The binder covered a largely hydrophobic surface on an SDR family NAD(P)-dependent oxidoreductase from the Terrabacteria group, formed by an exposed β-strand edge and the helix beside it.

Target sequence: MQERKVCLITGGGKALLKDGKPGAIGYGIAHVFAAEGYNLVITGRNVKKLESAKEELESLYGIEVLPLQGDVAAGNDNEETVRAVIESAISRFGRLDVLINNARPRLRAFH

Starting minibinder (66 residues): MKYPFEMSIFNDDTGLVRTYPALFDPETSVIEIIPSDEIDFDNAVEVSGAELRRIIDGEIEVEDLL

Folding the sequences together gives this model.
């Protein structure tokens, strides 16, 4: 009977979206999914940015946010760290539907 | 400026995970999905909130939007 789908976003802490600052992109994506009614799991290194994102997103959209402090960008250990976050999301919400990975830039508009 | 990310969609019915390159435009909050494993921005497909939900729900495939 799970009503809300769950979206996990790496690097989802609140930051200013100006001059392409890192981490701000994940927060912008979080707004899109929260507006569509998804509960969120957000990760990042800065607990204060994660808590600020949780407070704003829950207030604006009425969804639930689980902030998990963690560094998911580490080299060969990235899979184990991501697995642990996924397990936490499932433990908290009973499901995981979407994973947003924005910690590894692969695509660029120009060279 | 559009920023790249990866979107993985979990299908509970089949156990499959589908991963797509995607773009986010922070000025418009628009998400675009690249419908193949190849990174080709010319093939990026803008998705509305309703289309995004239907793709995640498994009602349509990203490839069906071409």
């Amino acid at each position: 009977m799970q009503e809300r789908k769950v979206c996990l976003i790496t690097g989802g802490g609140k930051a200013l979206l100006k001059d392409g600052k890192p981490g701000a992109i994940g927060y912008g994506i979080a707004h899109v999914f929260a507006a569509e009614g998804y509960n969120l799991v957000i990760t990042g290194r800065n607990v204060k940015k994660l808590e600020s994102a949780k407070e704003e997103l829950e207030s604006l959209y009425g969804i639930e946010v689980l902030p998990l402090q963690g560094d998911v960008a580490a080299g060969n250990d990235n899979e184990e760290t991501v697995r642990a976050v996924i397990e936490s999301a499932i433990s908290r919400f009973g499901r995981l539907d979407v994973l947003i990975n924005n910690a590894r830039p692969r695509l660029r508009a120009f060279h | 400026m559009k920023y790249p990310f990866e979107m993985s969609i979990f299908n509970d019915d089949t156990g499959l995970v589908r991963t797509y390159p995607a773009l986010f435009d922070p000025e418009t909050s628009v998400i675009e999905i690249i419908p193949s494993d190849e990174i080709d921005f010319d093939n990026a497909v803008e998705v509305s909130g309703a289309e995004l939900r239907r793709i995640i729900d498994g009602e349509i495939e990203v490839e069906d939007l071409l």

The binder's first strand paired with the target's edge, with backbone hydrogen bonds joining binder Glu6, Ser8 and Phe10 to target Asn101, Leu99 and Asp97, respectively. Other binder side chains lay against the target helix between Ile25 and Glu36. All structures and outcomes were computed rather than measured, each effect resting on how a structure prediction model rated the interface. Each step was compared with the parent, the best design up to that point.

## Step 1: position 39

With valine in place of binder Ile39, predicted binding held about steady. Neither side chain made a consistent target contact from this loop, so removing a methyl group probably mattered little. The parent was kept.

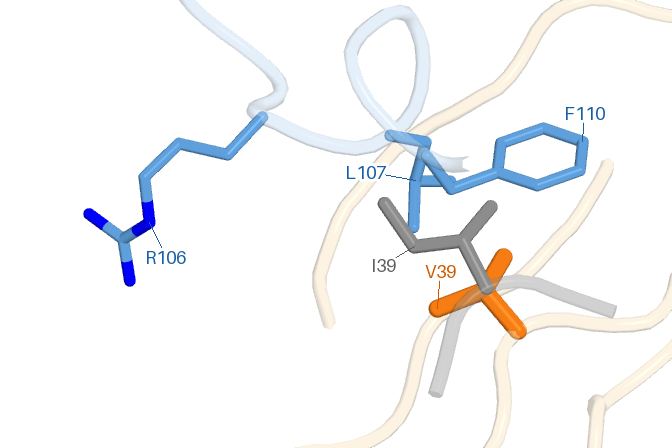
Valine in place of Ile39 near target Arg106, Leu107 and Phe110, with the old side chain gray, the new one orange and target residues blue. In every panel, a dashed line is a polar contact in that particular model; a bond that most other predictions lack is treated as absent in the text.

## Step 2: positions 8 and 12

The variant with isoleucine in place of Ser8 and proline in place of Asp12 outperformed the parent in predicted binding. Ile8 kept the backbone hydrogen bond to target Leu99 and added packing against it, as suits a hydrophobic, β-branched residue in a strand. Loop position 12 made no steady contact before or after. Elsewhere, binder Glu6 gained a hydrogen bond to target Asn101, and binder Met7 and Arg53 gained contact with target Val98 and Tyr38, respectively. Neither substitution was tested alone, and both were carried forward.

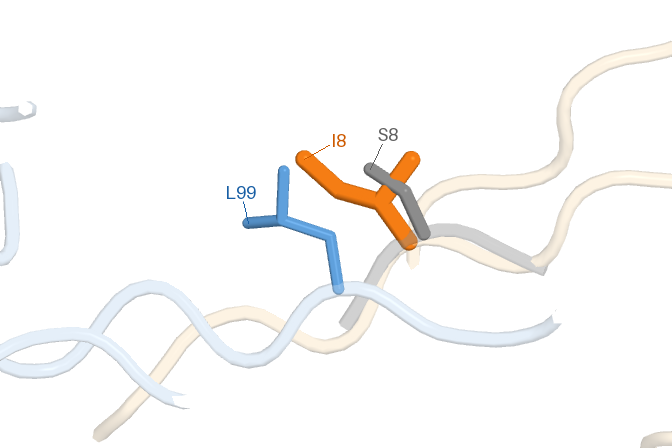
Isoleucine in place of Ser8, with target Leu99.

## Step 3: positions 6 and 49

In the computational screen, glutamine in place of Glu6 together with alanine in place of Gly49 was predicted to weaken binding. Gln6 kept the hydrogen bonds to target Asn101 and also packed against it, while Ala49, in the binder's helix, reached target Glu36, which glycine had only grazed. However, the Met7 and Arg53 contacts gained in step 2 disappeared. Losing the negative charge near target Arg106 may have contributed, but the substitutions could not be separated. Both were dropped.

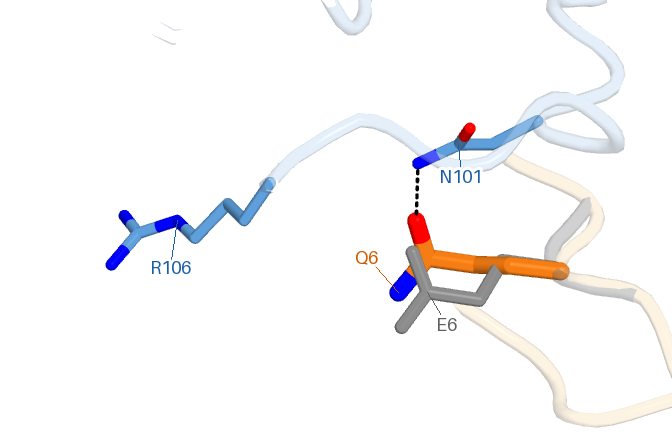
Glutamine in place of Glu6, with target Asn101 and Arg106.

## Step 4: positions 6 and 8

Proline in place of Glu6, with aspartate in place of Ile8, badly hurt predicted binding. The model could not place this binder reliably. Proline lacks the amide hydrogen used in strand pairing, and aspartate would set a charge against target Leu99, so either could have disrupted the paired strands. Neither was kept.

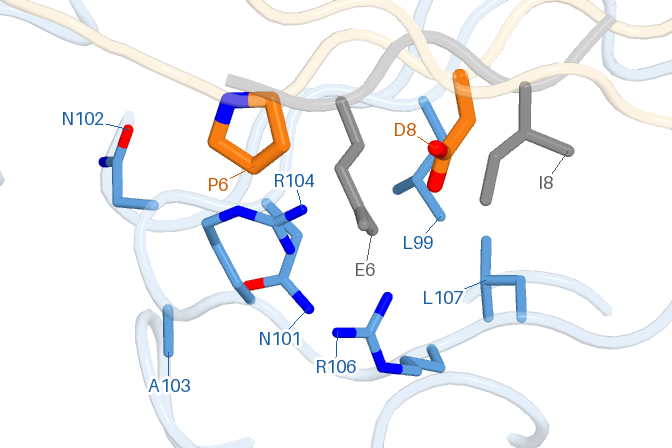
Proline in place of Glu6 and aspartate in place of Ile8, with target residues including Leu99, Asn101 and Arg106.

## Step 5: position 6

Against the target, the variant with lysine in place of Glu6 was predicted to perform far worse than the parent. Backbone pairing with target Asn101 survived, but the side-chain hydrogen bond was lost, as was the contact between binder Arg53 and target Tyr38. Lysine cannot accept a hydrogen bond as a carboxylate does, and its charge may have been repelled by target Arg106. Glu6 stayed.

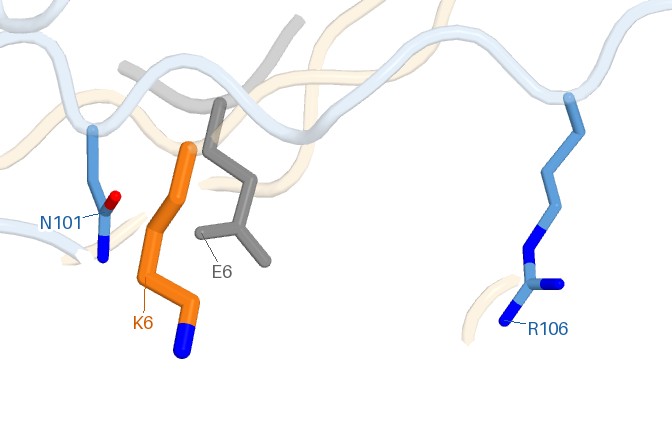
Lysine in place of Glu6, with target Asn101 and Arg106.

## Step 6: positions 3 and 56

For phenylalanine in place of Tyr3 and tryptophan in place of Ile56, predicted binding was much lower. Phe3 lay against target Ile25 as tyrosine had. Ile56 had nestled among target Phe33, Tyr38 and Val98, whereas Trp56 met only target Lys5, suggesting that the indole was too large for that site. Binder Arg53 also lost target Tyr38. New contacts from binder Glu6 to target Arg106, and from binder Phe10 and Val17 to target Phe110, did not compensate. The pair was discarded without either substitution being isolated.

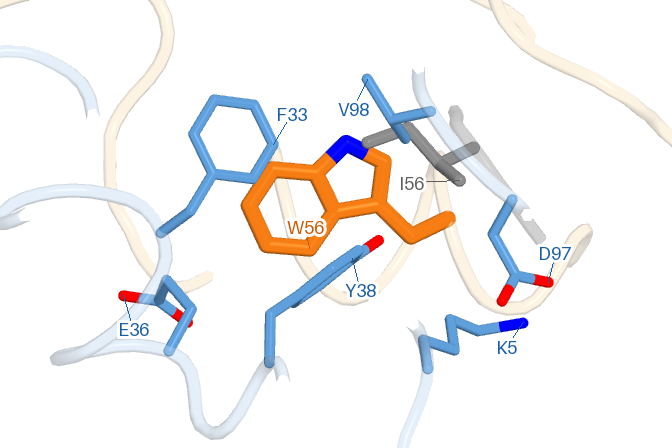
Tryptophan in place of Ile56, with target residues including Lys5, Phe33, Tyr38 and Val98.

## Step 7: positions 21 and 40

The variant with threonine in place of Pro21 and asparagine in place of Asp40 surpassed the parent in modelled binding. Neither position made a steady target contact in either design, so the contacts did not explain the gain. Removing a proline from the binder's second strand might have steadied its sheet, although the loop substitution at position 40 could also have been responsible. Both entered the new parent.

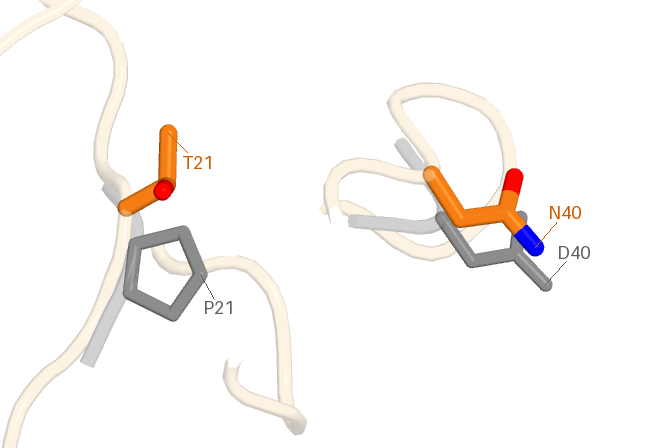
Threonine in place of Pro21 and asparagine in place of Asp40, with no target residue close enough to be drawn.

## Step 8: position 10

Arginine in place of Phe10 was predicted to leave binding about unchanged. The phenyl ring had rested on target Leu96 through Leu99. Arginine gave up that packing but kept the backbone hydrogen bond to target Asp97, suggesting that the backbone mattered more than the ring at this end of the strand. The parent retained Phe10.

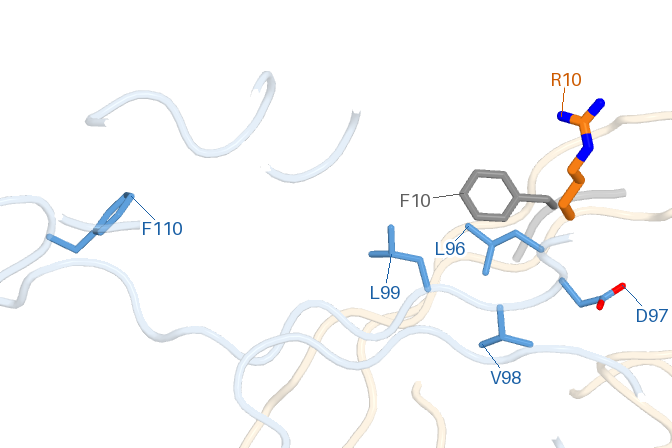
Arginine in place of Phe10, with target Leu96 through Leu99 and Phe110.

## Step 9: positions 5 and 6

Glutamine in place of Phe5, combined with proline in place of Glu6, severely hurt predicted binding. No dependable arrangement of the complex emerged. Phe5 had covered target Ile29 and Ile100, a nonpolar patch that a polar amide would be expected to suit poorly. Proline at position 6 had also been present in step 4, however, and might alone account for both results. Neither substitution was adopted.

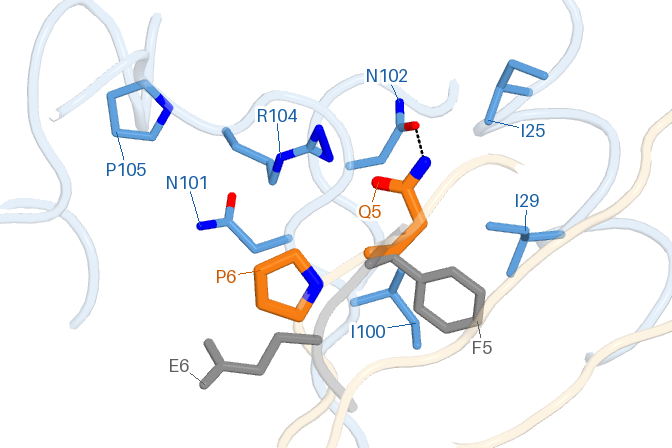
Glutamine in place of Phe5 and proline in place of Glu6, with target residues including Ile29, Ile100 and Asn101.

## Step 10: position 19

Against the target, the variant with valine in place of Thr19 was predicted to perform better than the parent. Threonine, on the binder's second strand, had made no steady contact, whereas valine packed against target Phe110 and His111. Binder Glu6 also gained a hydrogen bond to target His111 and packing against Asn101 and Arg106. Exchanging a hydroxyl for a methyl group probably gave this target loop a nonpolar surface to settle on. Val19 was carried forward.

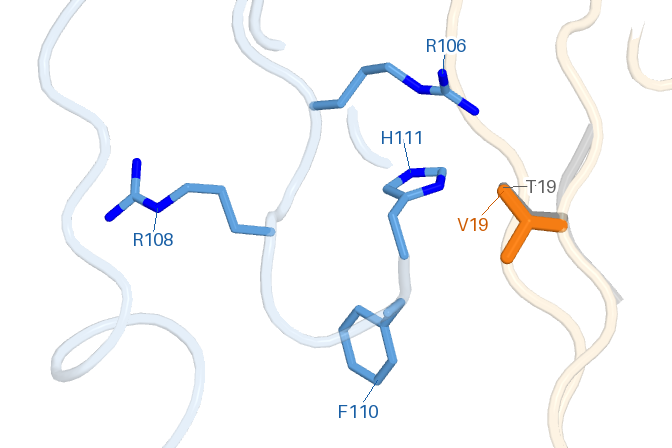
Valine in place of Thr19, with target Arg106, Arg108, Phe110 and His111.

## Step 11: positions 41 and 52

With tyrosine in place of Phe41 and alanine in place of Leu52, predicted binding was far lower. Loop position 41 made no steady contact with either ring. Leu52 had reached from the binder's helix to target Phe33, a contact that alanine did not keep. The binder shifted, and its Glu6 lost target Arg106, Leu107 and His111. This step alone could not apportion the loss, and the parent was kept.

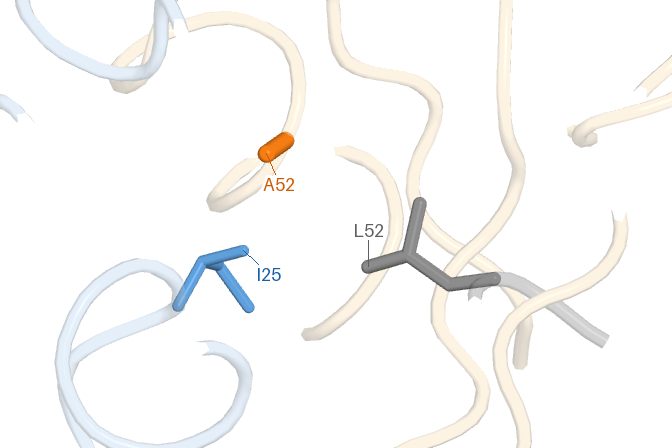
Alanine in place of Leu52, with the old binder laid onto the new pose and target Ile25 drawn.

## Step 12: positions 8 and 24

The variant with tryptophan in place of Ile8 and leucine in place of Phe24 underperformed the parent in computed binding. In the parent, Ile8 touched both target Leu99 and Phe110; Trp8 kept its pairing and packing with Leu99 but lost Phe110. Leu24, on the second strand, still met target Ile25 and Gly28 but no longer Ile29. Binder Glu6 also lost contacts with target Asn101, Arg106 and Leu107. The bulky indole may have disturbed the target loop, or leucine may have covered too little of the helix. Both were dropped.

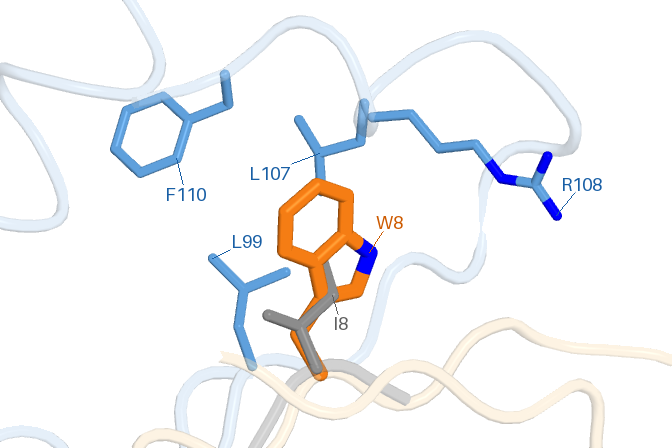
Tryptophan in place of Ile8, with target Leu99, Leu107, Arg108 and Phe110.

## Step 13: position 52

In the screen, alanine in place of Leu52 on its own was predicted to weaken binding greatly. The contact with target Phe33 vanished and the binder again shifted. Binder Ile56 picked up target Leu99, while binder Glu6 lost contacts with target Asn101, Leu107 and His111. This substitution was therefore enough to explain step 11, and it suggested that the leucine helped hold the whole binder in position. Leu52 stayed.

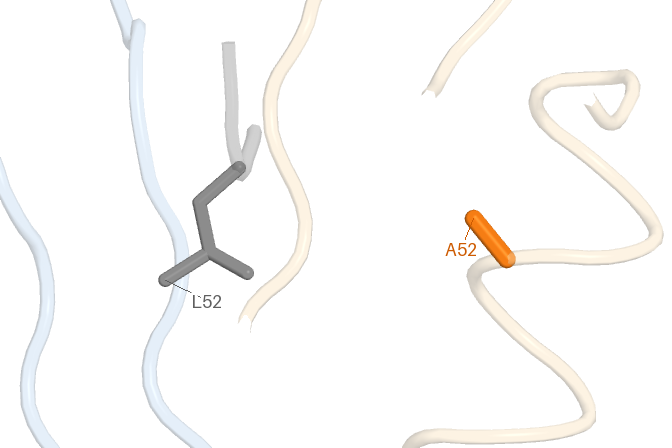
Alanine in place of Leu52, with the old binder laid onto the new pose and no target residue close enough to be drawn.

## Step 14: positions 6 and 57

Phenylalanine in place of Glu6, with serine in place of Asp57, sharply hurt predicted binding. The binder's position became too uncertain to assign contacts. A phenyl ring could not reproduce the glutamate's hydrogen bonds to target Asn101, His111 and the Leu107 backbone, and serine could not form the salt bridge from the binder's helix to target Lys5. Either loss might have been decisive, and neither substitution was kept.

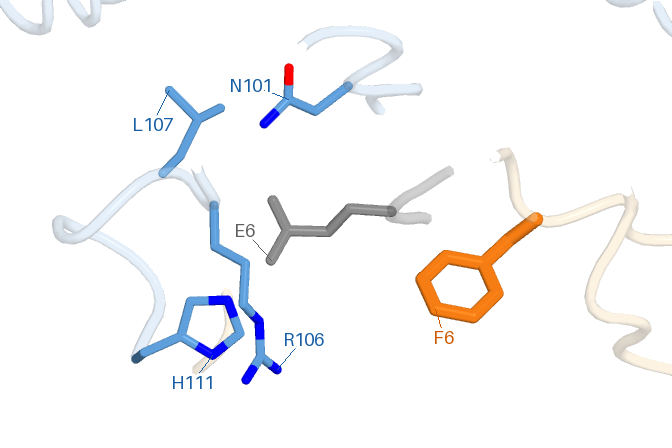
Phenylalanine in place of Glu6, with the variant laid onto the earlier design's pose beside target Asn101, Arg106, Leu107 and His111.

## Step 15: position 31

Against the target, the variant with asparagine in place of Ile31 was predicted to perform much worse than the parent. Ile31, on the binder's third strand, had packed against target Val32; with asparagine, the model found no reliable placement. A polar amide probably suited this hydrophobic spot poorly and may also have unsettled the binder's own core. Ile31 was retained.

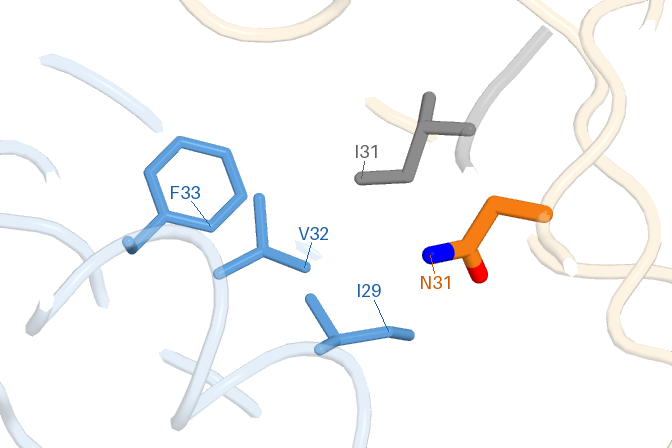
Asparagine in place of Ile31, with target Ile29, Val32 and Phe33.

## Step 16: positions 24 and 53

For tyrosine in place of Phe24 and glutamate in place of Arg53, predicted binding was lower. Tyr24 preserved the contacts with target Ile25, Gly28 and Ile29. Arg53 had lain against target Glu36 and Tyr38, whereas Glu53 formed a salt bridge with target Lys5 and a hydrogen bond to Tyr38. Binder Ile56 gained target Lys5 but lost Phe33, and binder Met7 and Pro26 lost target Val98 and Ile25, respectively. The new polar contacts apparently did not repay the lost packing, though neither substitution was isolated. Both were dropped.

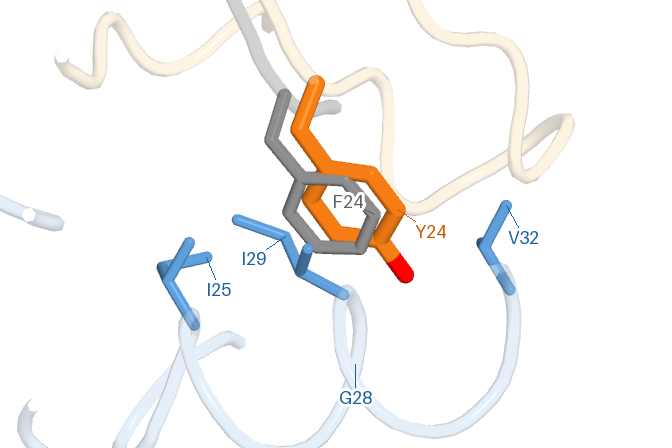
Tyrosine in place of Phe24, with target Ile25, Gly28, Ile29 and Val32.

## Final design and the target's preferences

The best design came from step 10 and carried Ile8, Pro12, Val19, Thr21 and Asn40. It was predicted to bind far better than the starting design, with a confidently modelled interface.

Final sequence: MKYPFEMIIFNPDTGLVRVYTALFDPETSVIEIIPSDEINFDNAVEVSGAELRRIIDGEIEVEDLL

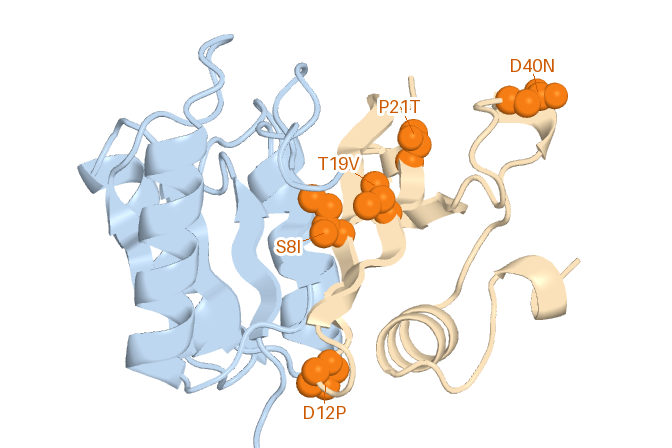
The whole final complex, with the target pale blue, the binder pale orange and side chains that differ from the start as orange spheres.

The predictions favored a binder strand paired through positions 6, 8 and 10 with target Asn101, Leu99 and Asp97. Glutamate was preferred at position 6, where it could hydrogen-bond to target Asn101, Leu107 and His111, while position 10 tolerated arginine. Branched hydrophobic residues suited the target loop: Val19 against Phe110 and His111 and, on less direct evidence, Ile8 against Leu99 and Phe110.

Along the target helix, the predictions favored sizeable nonpolar side chains, most clearly binder Leu52 against Phe33 and binder Ile31 against Val32. Binder Phe5, Phe24 and Ile56 extended that packing, and binder Asp57 paired with target Lys5, although these were changed only in combinations. The substitutions most clearly disfavored were lysine at position 6, asparagine at 31 and alanine at 52. Paired substitutions also argued, less firmly, against proline in the pairing strand and tryptophan at positions 8 and 56.